Substitutions in a minibinder against the bacterial ribonuclease VapC

Target, VapC: MTSRSLLSAPRRPSHSDDRLTPRAVNVLVHAHRRDAPDHPKHRKWLEATLGADSAYGVSDLVLSGFLRVVTHPRVFREPTPLESALAFVHEVRDRPNAVEIVPGPRHWEIFTRLCRECGVRGNLVPDAWLAALAVESGCEWVTTDRDFARFPGLRWGHPLQAGLRPS

Starting design, a 67-residue minibinder: MKSDEEKFEEFLEFERKYSKYLGPISRGVHRAYRLLREEGSERHRRIFRAAIRHFYRSKREILEELS

This is the structural model for those sequences.
Amino acid sequence: MTSRSLLSAPRRPSHSDDRLTPRAVNVLVHAHRRDAPDHPKHRKWLEATLGADSAYGVSDLVLSGFLRVVTHPRVFREPTPLESALAFVHEVRDRPNAVEIVPGPRHWEIFTRLCRECGVRGNLVPDAWLAALAVESGCEWVTTDRDFARFPGLRWGHPLQAGLRPS
Amino acid sequence: MKSDEEKFEEFLEFERKYSKYLGPISRGVHRAYRLLREEGSERHRRIFRAAIRHFYRSKREILEELS
């Protein structure tokens, strides 16, 4: 998943406050913002993902979260202008190996199971909802947020570290 | 060896019976095949074959779960 929602096919197939969804978008933010931590490495990872033969998943929910964060005047001293943020979104969204990830027929059952099994409450509910997207699609969830390790059945990995292997 | 068309037909046969288990995989295979037919580049062929490999893995997992 590009940043929390940029799901990759298993080719390798392979991580507070006002962050109801932004933790899920950190990889895209890091790849987009030159002033974000490890930007050059995240950008390189993103370019490799976009240029690969393997599919990667994108969720419009997470892309909208990305737009919210990078254009937000209380998050960045110089927020990304909207048209620049949209151009980046289209770069990620419009590749031949991009796959739209939306809830399928099993998503609600998986989501509610994760909530129940992990005692998910409040701000973690959106994380469980996104984790269920990855579980249903059989993709690796790519994030800088280690809190996703709590979800059973979720394959996840940090874009700058070794990816998870299917078990 | 199966042609790309034969691989796509095998996917369609499985999809007709098990569509609810495929979700985004179906979207990915359909999109990759459409682009292969429209553009025909070697990269589009490699993308389609990667999508089909993902489908085969998922098919195996789905059938094991249902058995």
């Amino acid at each position: 998943m590009t940043s929390r929602s940029l799901l990759s096919a298993p080719r390798r197939p392979s991580h507070s406050d006002d962050r109801l969804t932004p933790r899920a978008v950190n990889v895209l933010v890091h790849a987009h913002r030159r002033d974000a931590p490890d930007h050059p490495k995240h950008r390189k990872w993103l370019e490799a993902t976009l240029g690969a033969d393997s599919a990667y998943g994108v969720s419009d929910l997470v892309l909208s979260g990305f737009l919210r964060v990078v254009t937000h005047p209380r998050v960045f001293r110089e927020p990304t202008p909207l048209e620049s943020a949209l151009a980046f979104v289209h770069e990620v969204r419009d590749r031949p190996n991009a796959v739209e990830i939306v809830p399928g027929p099993r998503h609600w059952e998986i989501f509610t199971r994760l909530c129940r099994e992990c005692g998910v409450r409040g701000n973690l509910v959106p994380d469980a909802w996104l984790a269920a997207l990855a579980v249903e699609s059989g993709c690796e969830w790519v994030t800088t947020d280690r809190d996703f390790a709590r979800f059973p059945g979720l394959r996840w990995g940090h874009p700058l570290q070794a990816g998870l292997r299917p078990s | 060896m199966k042609s790309d068309e034969e691989k796509f037909e095998e996917f369609l046969e499985f999809e007709r019976k098990y569509s609810k288990y495929l979700g985004p995989i179906s979207r990915g295979v359909h999109r990759a095949y459409r682009l292969l037919r429209e553009e025909g580049s070697e990269r589009h062929r490699r993308i389609f074959r990667a999508a089909i490999r993902h489908f085969y893995r998922s098919k195996r997992e789905i059938l094991e779960e249902l058995s």

The site on VapC took in a helix end and loop at L50 to S54, a stretch of loop and strand from R95 to the helix at R106, and nearby S137. The binder's first helix lay along the longer stretch, while its second faced target D53 and P96. All structures and binding outcomes here were computed, and none came from measurement. Each step was made on, and compared with, the working design, meaning the best so far.

Our model suggested that step 1, R to N at position 31 in the first helix with A to E at position 50 in the second, greatly hindered recognition of the target. Binder R31 had hydrogen-bonded to the backbone of target R95, P96 and A98, while A50 grazed target D53 and S54. The variant could not be placed reliably. Asparagine may have been too short, or glutamate unwelcome near an acidic residue; this pair could not say which.

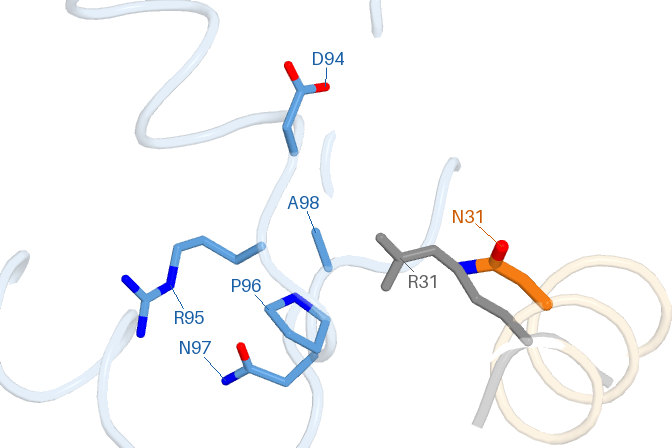
R to N at position 31 near target R95, P96 and A98, with the old side chain gray, the new one orange and target residues blue. Dashes in these pictures mark polar contacts in a single prediction; the discussion ignores those that don't recur across predictions.

Step 2, R to K at position 31 with R to P at position 46, was annotated as a probably far worse binder. Binder R46 had formed a salt bridge with target D53, and no dependable complex emerged for the variant. Proline removes that charge and can disrupt a helix, a plausible cause, though the lysine was not tested separately here.

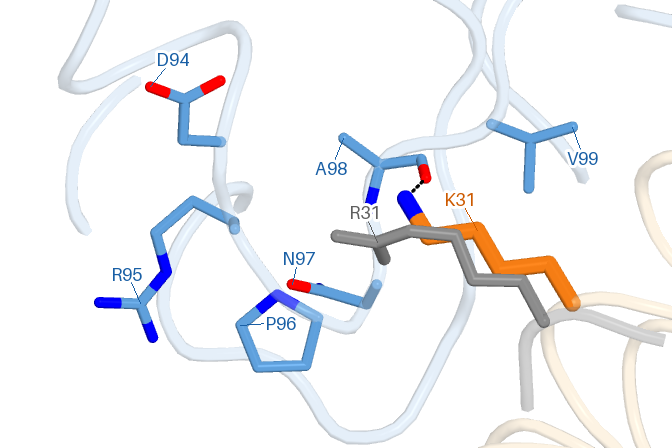
R to K at position 31, with target D94 to V99.

In our computational screen, step 3, R to K at position 31 alone, was predicted to strengthen binding. Lysine kept the hydrogen bonds to the backbone of target R95 and A98 and still rested against P96, although it no longer bonded to it. These contacts did not explain the gain, but the result pointed to proline as the problem in step 2. K31 entered the working design.

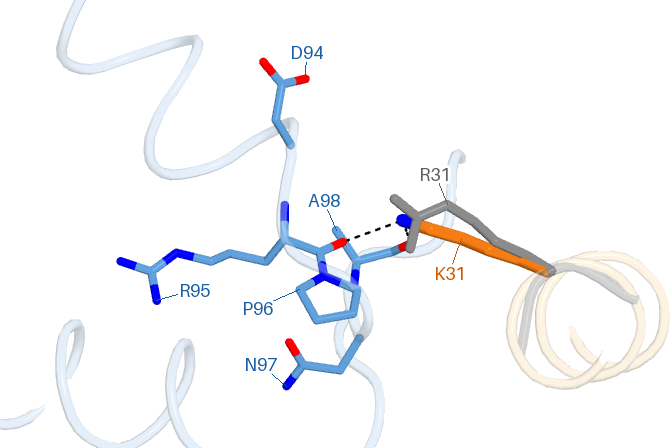
R to K at position 31, with target D94 to A98.

Our model suggested that step 4, L to M at position 35 in the first helix, hindered recognition. Both side chains lay against target P96, but backbone hydrogen bonds from binder K20 to target R106 and from binder P24 to target R4 disappeared. Branched leucine may have seated the helix more firmly than flexible methionine, and it was kept.

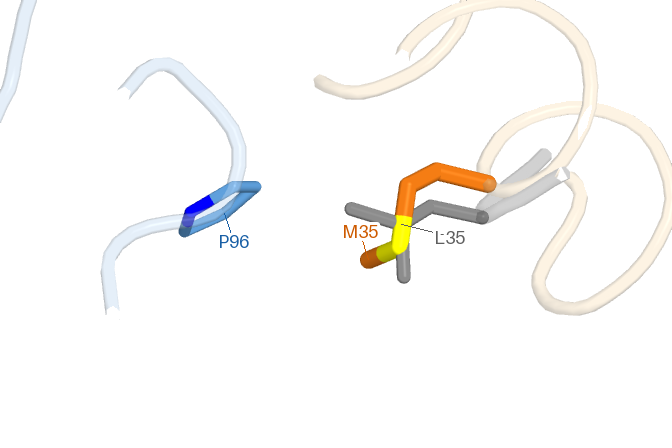
L to M at position 35 beside target P96.

Step 5, L to F at position 35 with H to F at position 44, gave what was expected to be a worse binder and was dropped. Both rings met target P96, which the histidine had only brushed. The same backbone bonds were lost as in step 4, along with the contact of binder H54 with target R4. The added bulk may have nudged the helices aside.

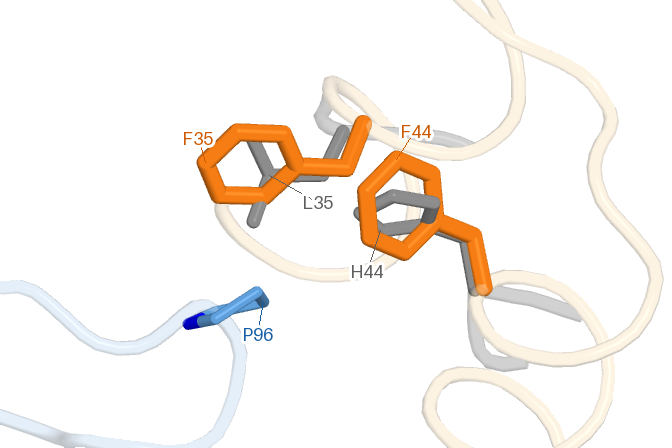
L to F at position 35 and H to F at position 44 around target P96.

In the screen, step 6, R to V at position 46, was predicted to weaken binding severely, and no reliable bound arrangement was found. Valine can neither reach as far as arginine nor form its salt bridge with target D53, and it suits a helix less well. This single substitution showed how much the model depended on binder R46.

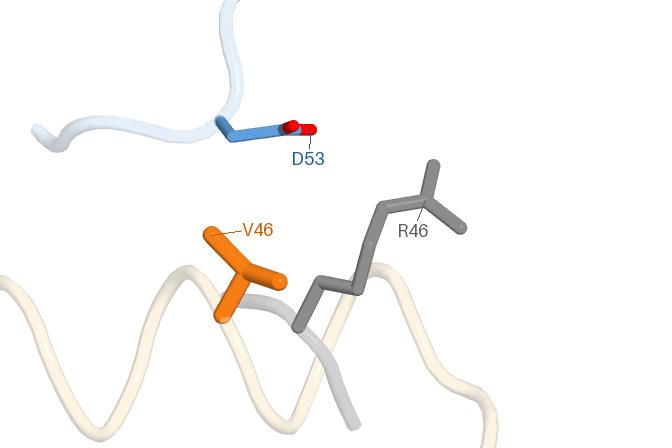
R to V at position 46 beside target D53.

Our model suggested that step 7, A to Y at position 50, had little effect on recognition. Tyrosine lay across target D53 and S54, where alanine had scarcely reached D53, and binder R43 gained a salt bridge to that aspartate. The backbone bond from binder K20 to target R106 was lost, perhaps offsetting this. A50 stayed.

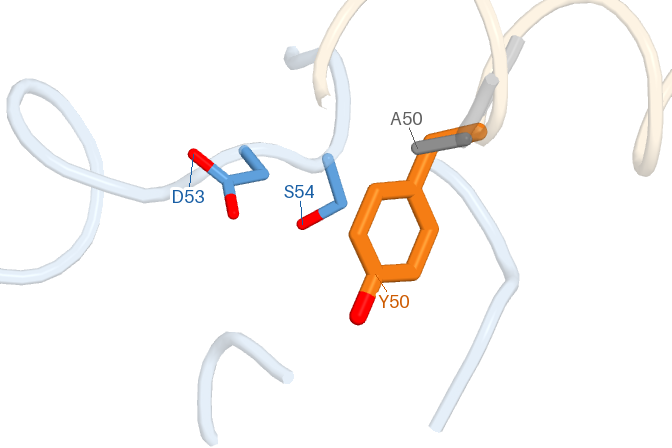
A to Y at position 50, with target D53 and S54.

Step 8, H to Y at position 44 in the second helix, was modelled as a probably neutral change and was not adopted. The larger ring made fuller contact with target P96, while binder K20 again lost its backbone bond to target R106. Covering more of that proline brought no evident benefit.

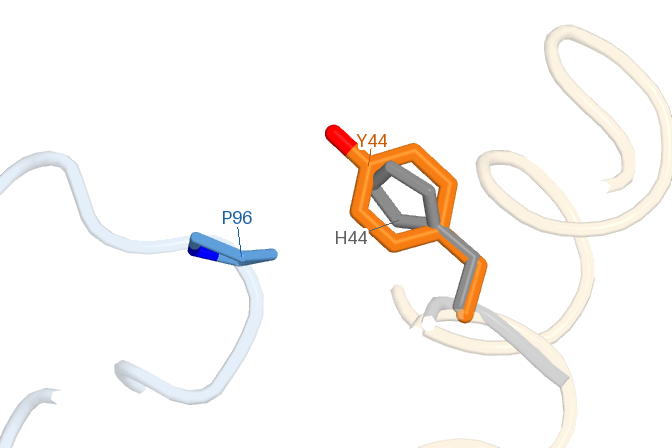
H to Y at position 44 beside target P96.

In the screen, step 9, G to N at position 23 with R to E at position 57, was predicted to strengthen binding. Glycine had made no lasting contact, whereas asparagine hydrogen-bonded to target R106 and leaned on S137 and G138. Position 57, in the second helix, gave up its bond to the backbone of target T2. Binder I25 now met target V99 and I101, and binder P24 traded target I101 and R4 for E136. Both substitutions were carried forward, their separate shares unknown.

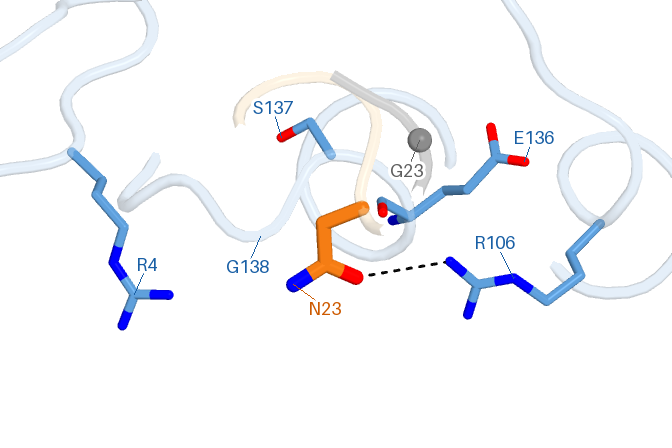
G to N at position 23, with target R106, E136, S137 and G138.

Our model suggested that step 10, I to K at position 47 with E to G at position 57, greatly hindered recognition, leaving the binder's placement uncertain. Binder I47 had sat among target D53, P96 and N97, while binder E57 had no stable partner. Burying a charge in place of isoleucine could be costly, though glycine might also have loosened the second helix. Neither was kept.

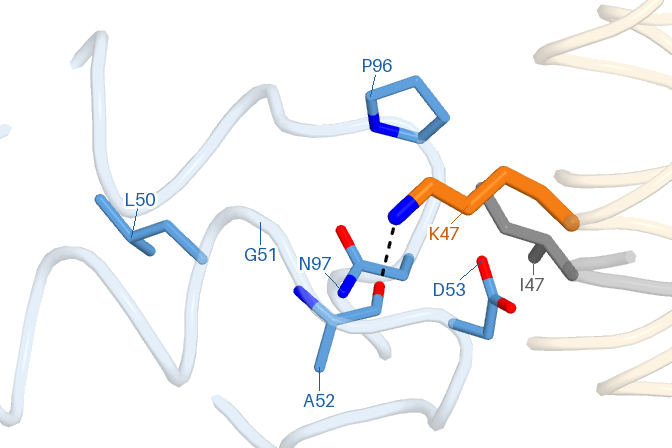
I to K at position 47 among target D53, P96 and N97.

Step 11, G to M at position 28 in the first helix, was annotated as a probably worse binder. Glycine had only skimmed target V99, and methionine pressed on both A55 and V99. The binder shifted, bringing its K20 and Y21 onto target P105 and R106 but pulling its N23 off target R106, S137 and G138. There was apparently too little room for a long side chain, and glycine stayed.

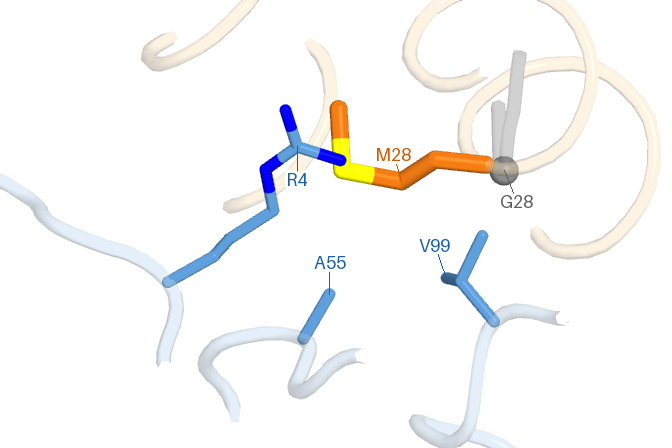
G to M at position 28, with target A55 and V99.

In the screen, step 12, P to T at position 24 with K to W at position 31, was predicted to weaken binding sharply. Binder P24 had touched target E136 and S137, and the variant gave no trustworthy structure for comparison. Bulky tryptophan seemed a poor stand-in for lysine at the target backbone, but a contribution from threonine could not be excluded.

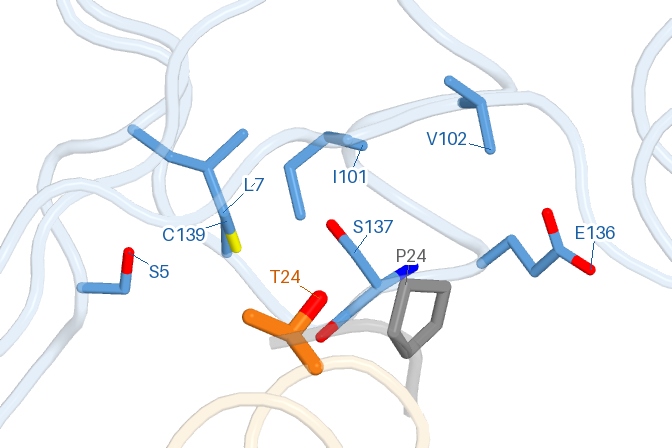
P to T at position 24, with target I101, E136, S137 and C139.

Our model suggested that step 13, P to F at position 24 with H to N at position 54, enhanced recognition. Phenylalanine spread over target G57, V99, I101, S137 and C139, a largely nonpolar patch well suited to an aromatic ring. Binder position 54 lost its contact with target R4. The binder shifted, with its K20 and Y21 settling against target R106 and its N23 leaving its earlier partners. The ring was the likelier source of the gain, though not isolated, and both substitutions joined the working design.

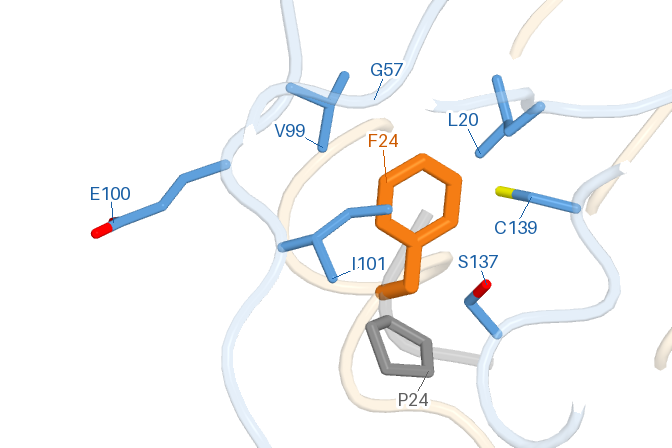
P to F at position 24, with target G57, V99, I101, S137 and C139.

Step 14, F to I at position 24 with I to V at position 47, gave what was expected to be a worse binder and was set aside. Binder I24 no longer reached target G57 or C139, while binder V47 still met target D53, P96 and N97. Other contacts came and went. The smaller side chains may have filled their sites less completely.

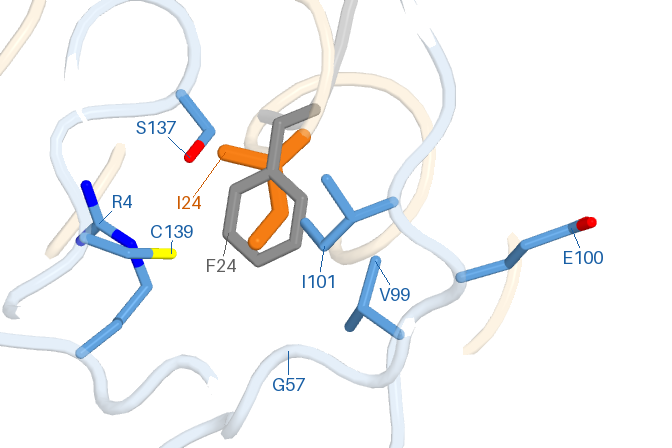
F to I at position 24, with target G57, V99, I101, S137 and C139.

In the screen, step 15, K to I at position 31, was predicted to weaken binding greatly. Isoleucine hardly reached target P96 and A98, and its side chain could not replace lysine's hydrogen bonds to the backbone of R95 and A98. Binder R43 also lost its bond to target N97. This part of the target appeared to need a long hydrogen-bond donor.

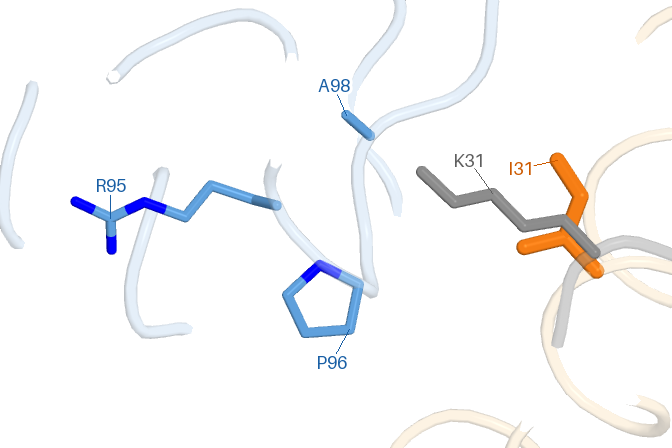
K to I at position 31, with target R95, P96 and A98.

Our model suggested that step 16, A to E at position 50, made little difference to recognition. Glutamate lay more fully against target D53 and S54, and binder R43 gained a salt bridge to target D53. Alanine was retained. This tolerance implicated N31 in step 1, although the working design had since changed.

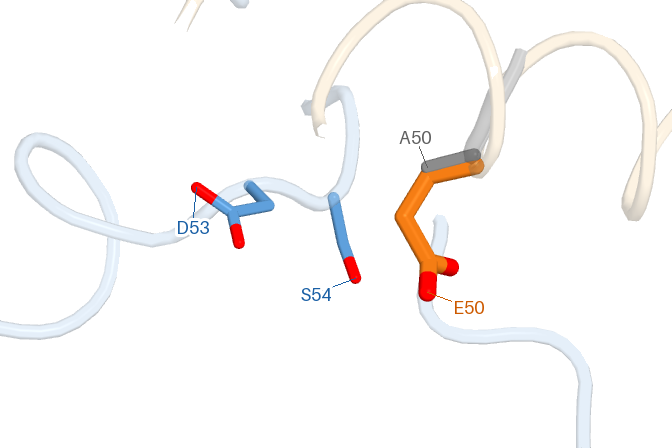
A to E at position 50, with target D53 and S54.

Step 17, E to D at position 57, was modelled as probably neutral, and glutamate stayed. The shorter acid just brushed target T2, where glutamate had held no steady contact. New contacts elsewhere, including binder F24 with target Y56, brought no clear gain. Keeping the same charge at the rim of the interface presumably changed little.

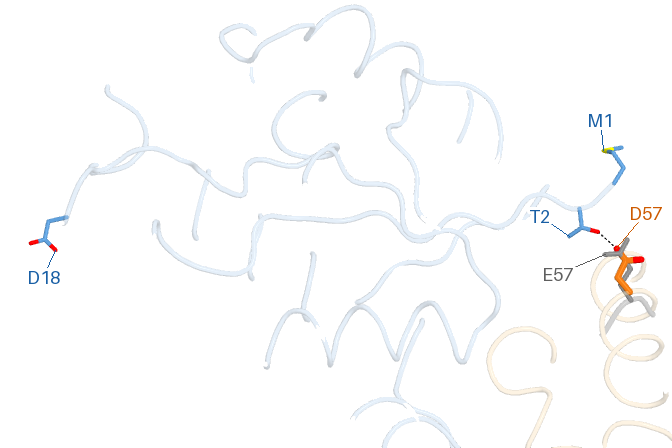
E to D at position 57, with target M1, T2 and D18.

In the screen, step 18, K to L at position 2 with A to N at position 50, was predicted to leave binding about the same. Position 2, in the binder's opening loop, stayed out of the interface. Asparagine rested on target D53, binder R43 paired with that aspartate, and binder K20 gained a backbone bond to target R106. Position 50 again seemed permissive, and neither substitution was kept.

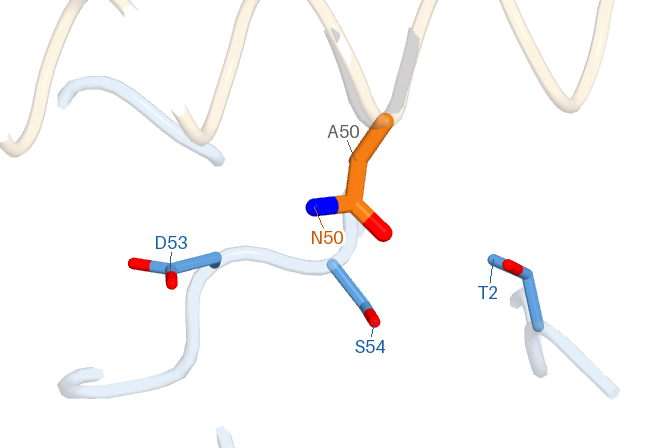
A to N at position 50, with target T2, D53 and S54.

The best design overall came from step 13 and was predicted to bind far better than the start. It carried G to N at position 23, P to F at position 24, R to K at position 31, H to N at position 54 and R to E at position 57, and its interface was modelled with confidence.

Final design: MKSDEEKFEEFLEFERKYSKYLNFISRGVHKAYRLLREEGSERHRRIFRAAIRNFYESKREILEELS

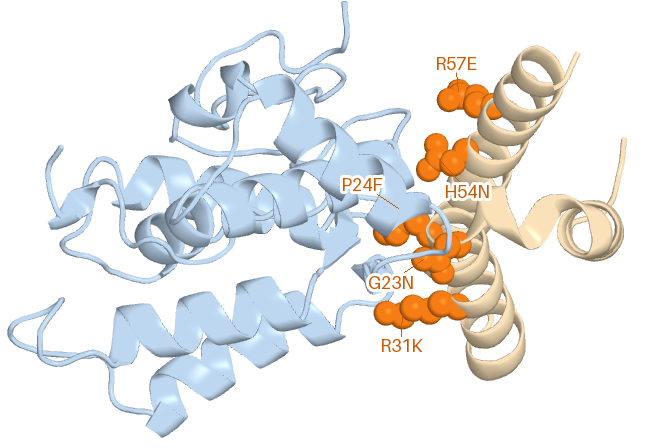
The whole final complex, with the target pale blue, the binder pale orange and side chains that differ from the start as orange spheres.

On the binder's first helix, the predictions favored a large aromatic residue at position 24 over target V99, I101 and C139, and a long, positively charged donor at position 31, preferably lysine, for the backbone of target R95 and A98. They preferred glycine to methionine at position 28, and leucine at position 35 against target P96. In the final model, binder N23 bonded to the backbone of target V102, binder K20 and Y21 covered target R106, and binder R27 paired with target E100, though none of these was varied alone.

On the second helix, the predictions favored arginine at position 46 for target D53 and, less certainly, isoleucine at position 47, while the unvaried binder R43 held the backbone of target L50 to A52. Extra contact from binder positions 44 and 50 earned no clear gain. The choices to avoid were short or hydrophobic residues at position 31, loss of the arginine at position 46 and, on the evidence of paired substitutions, a charge at position 47 or smaller side chains at positions 24 and 47.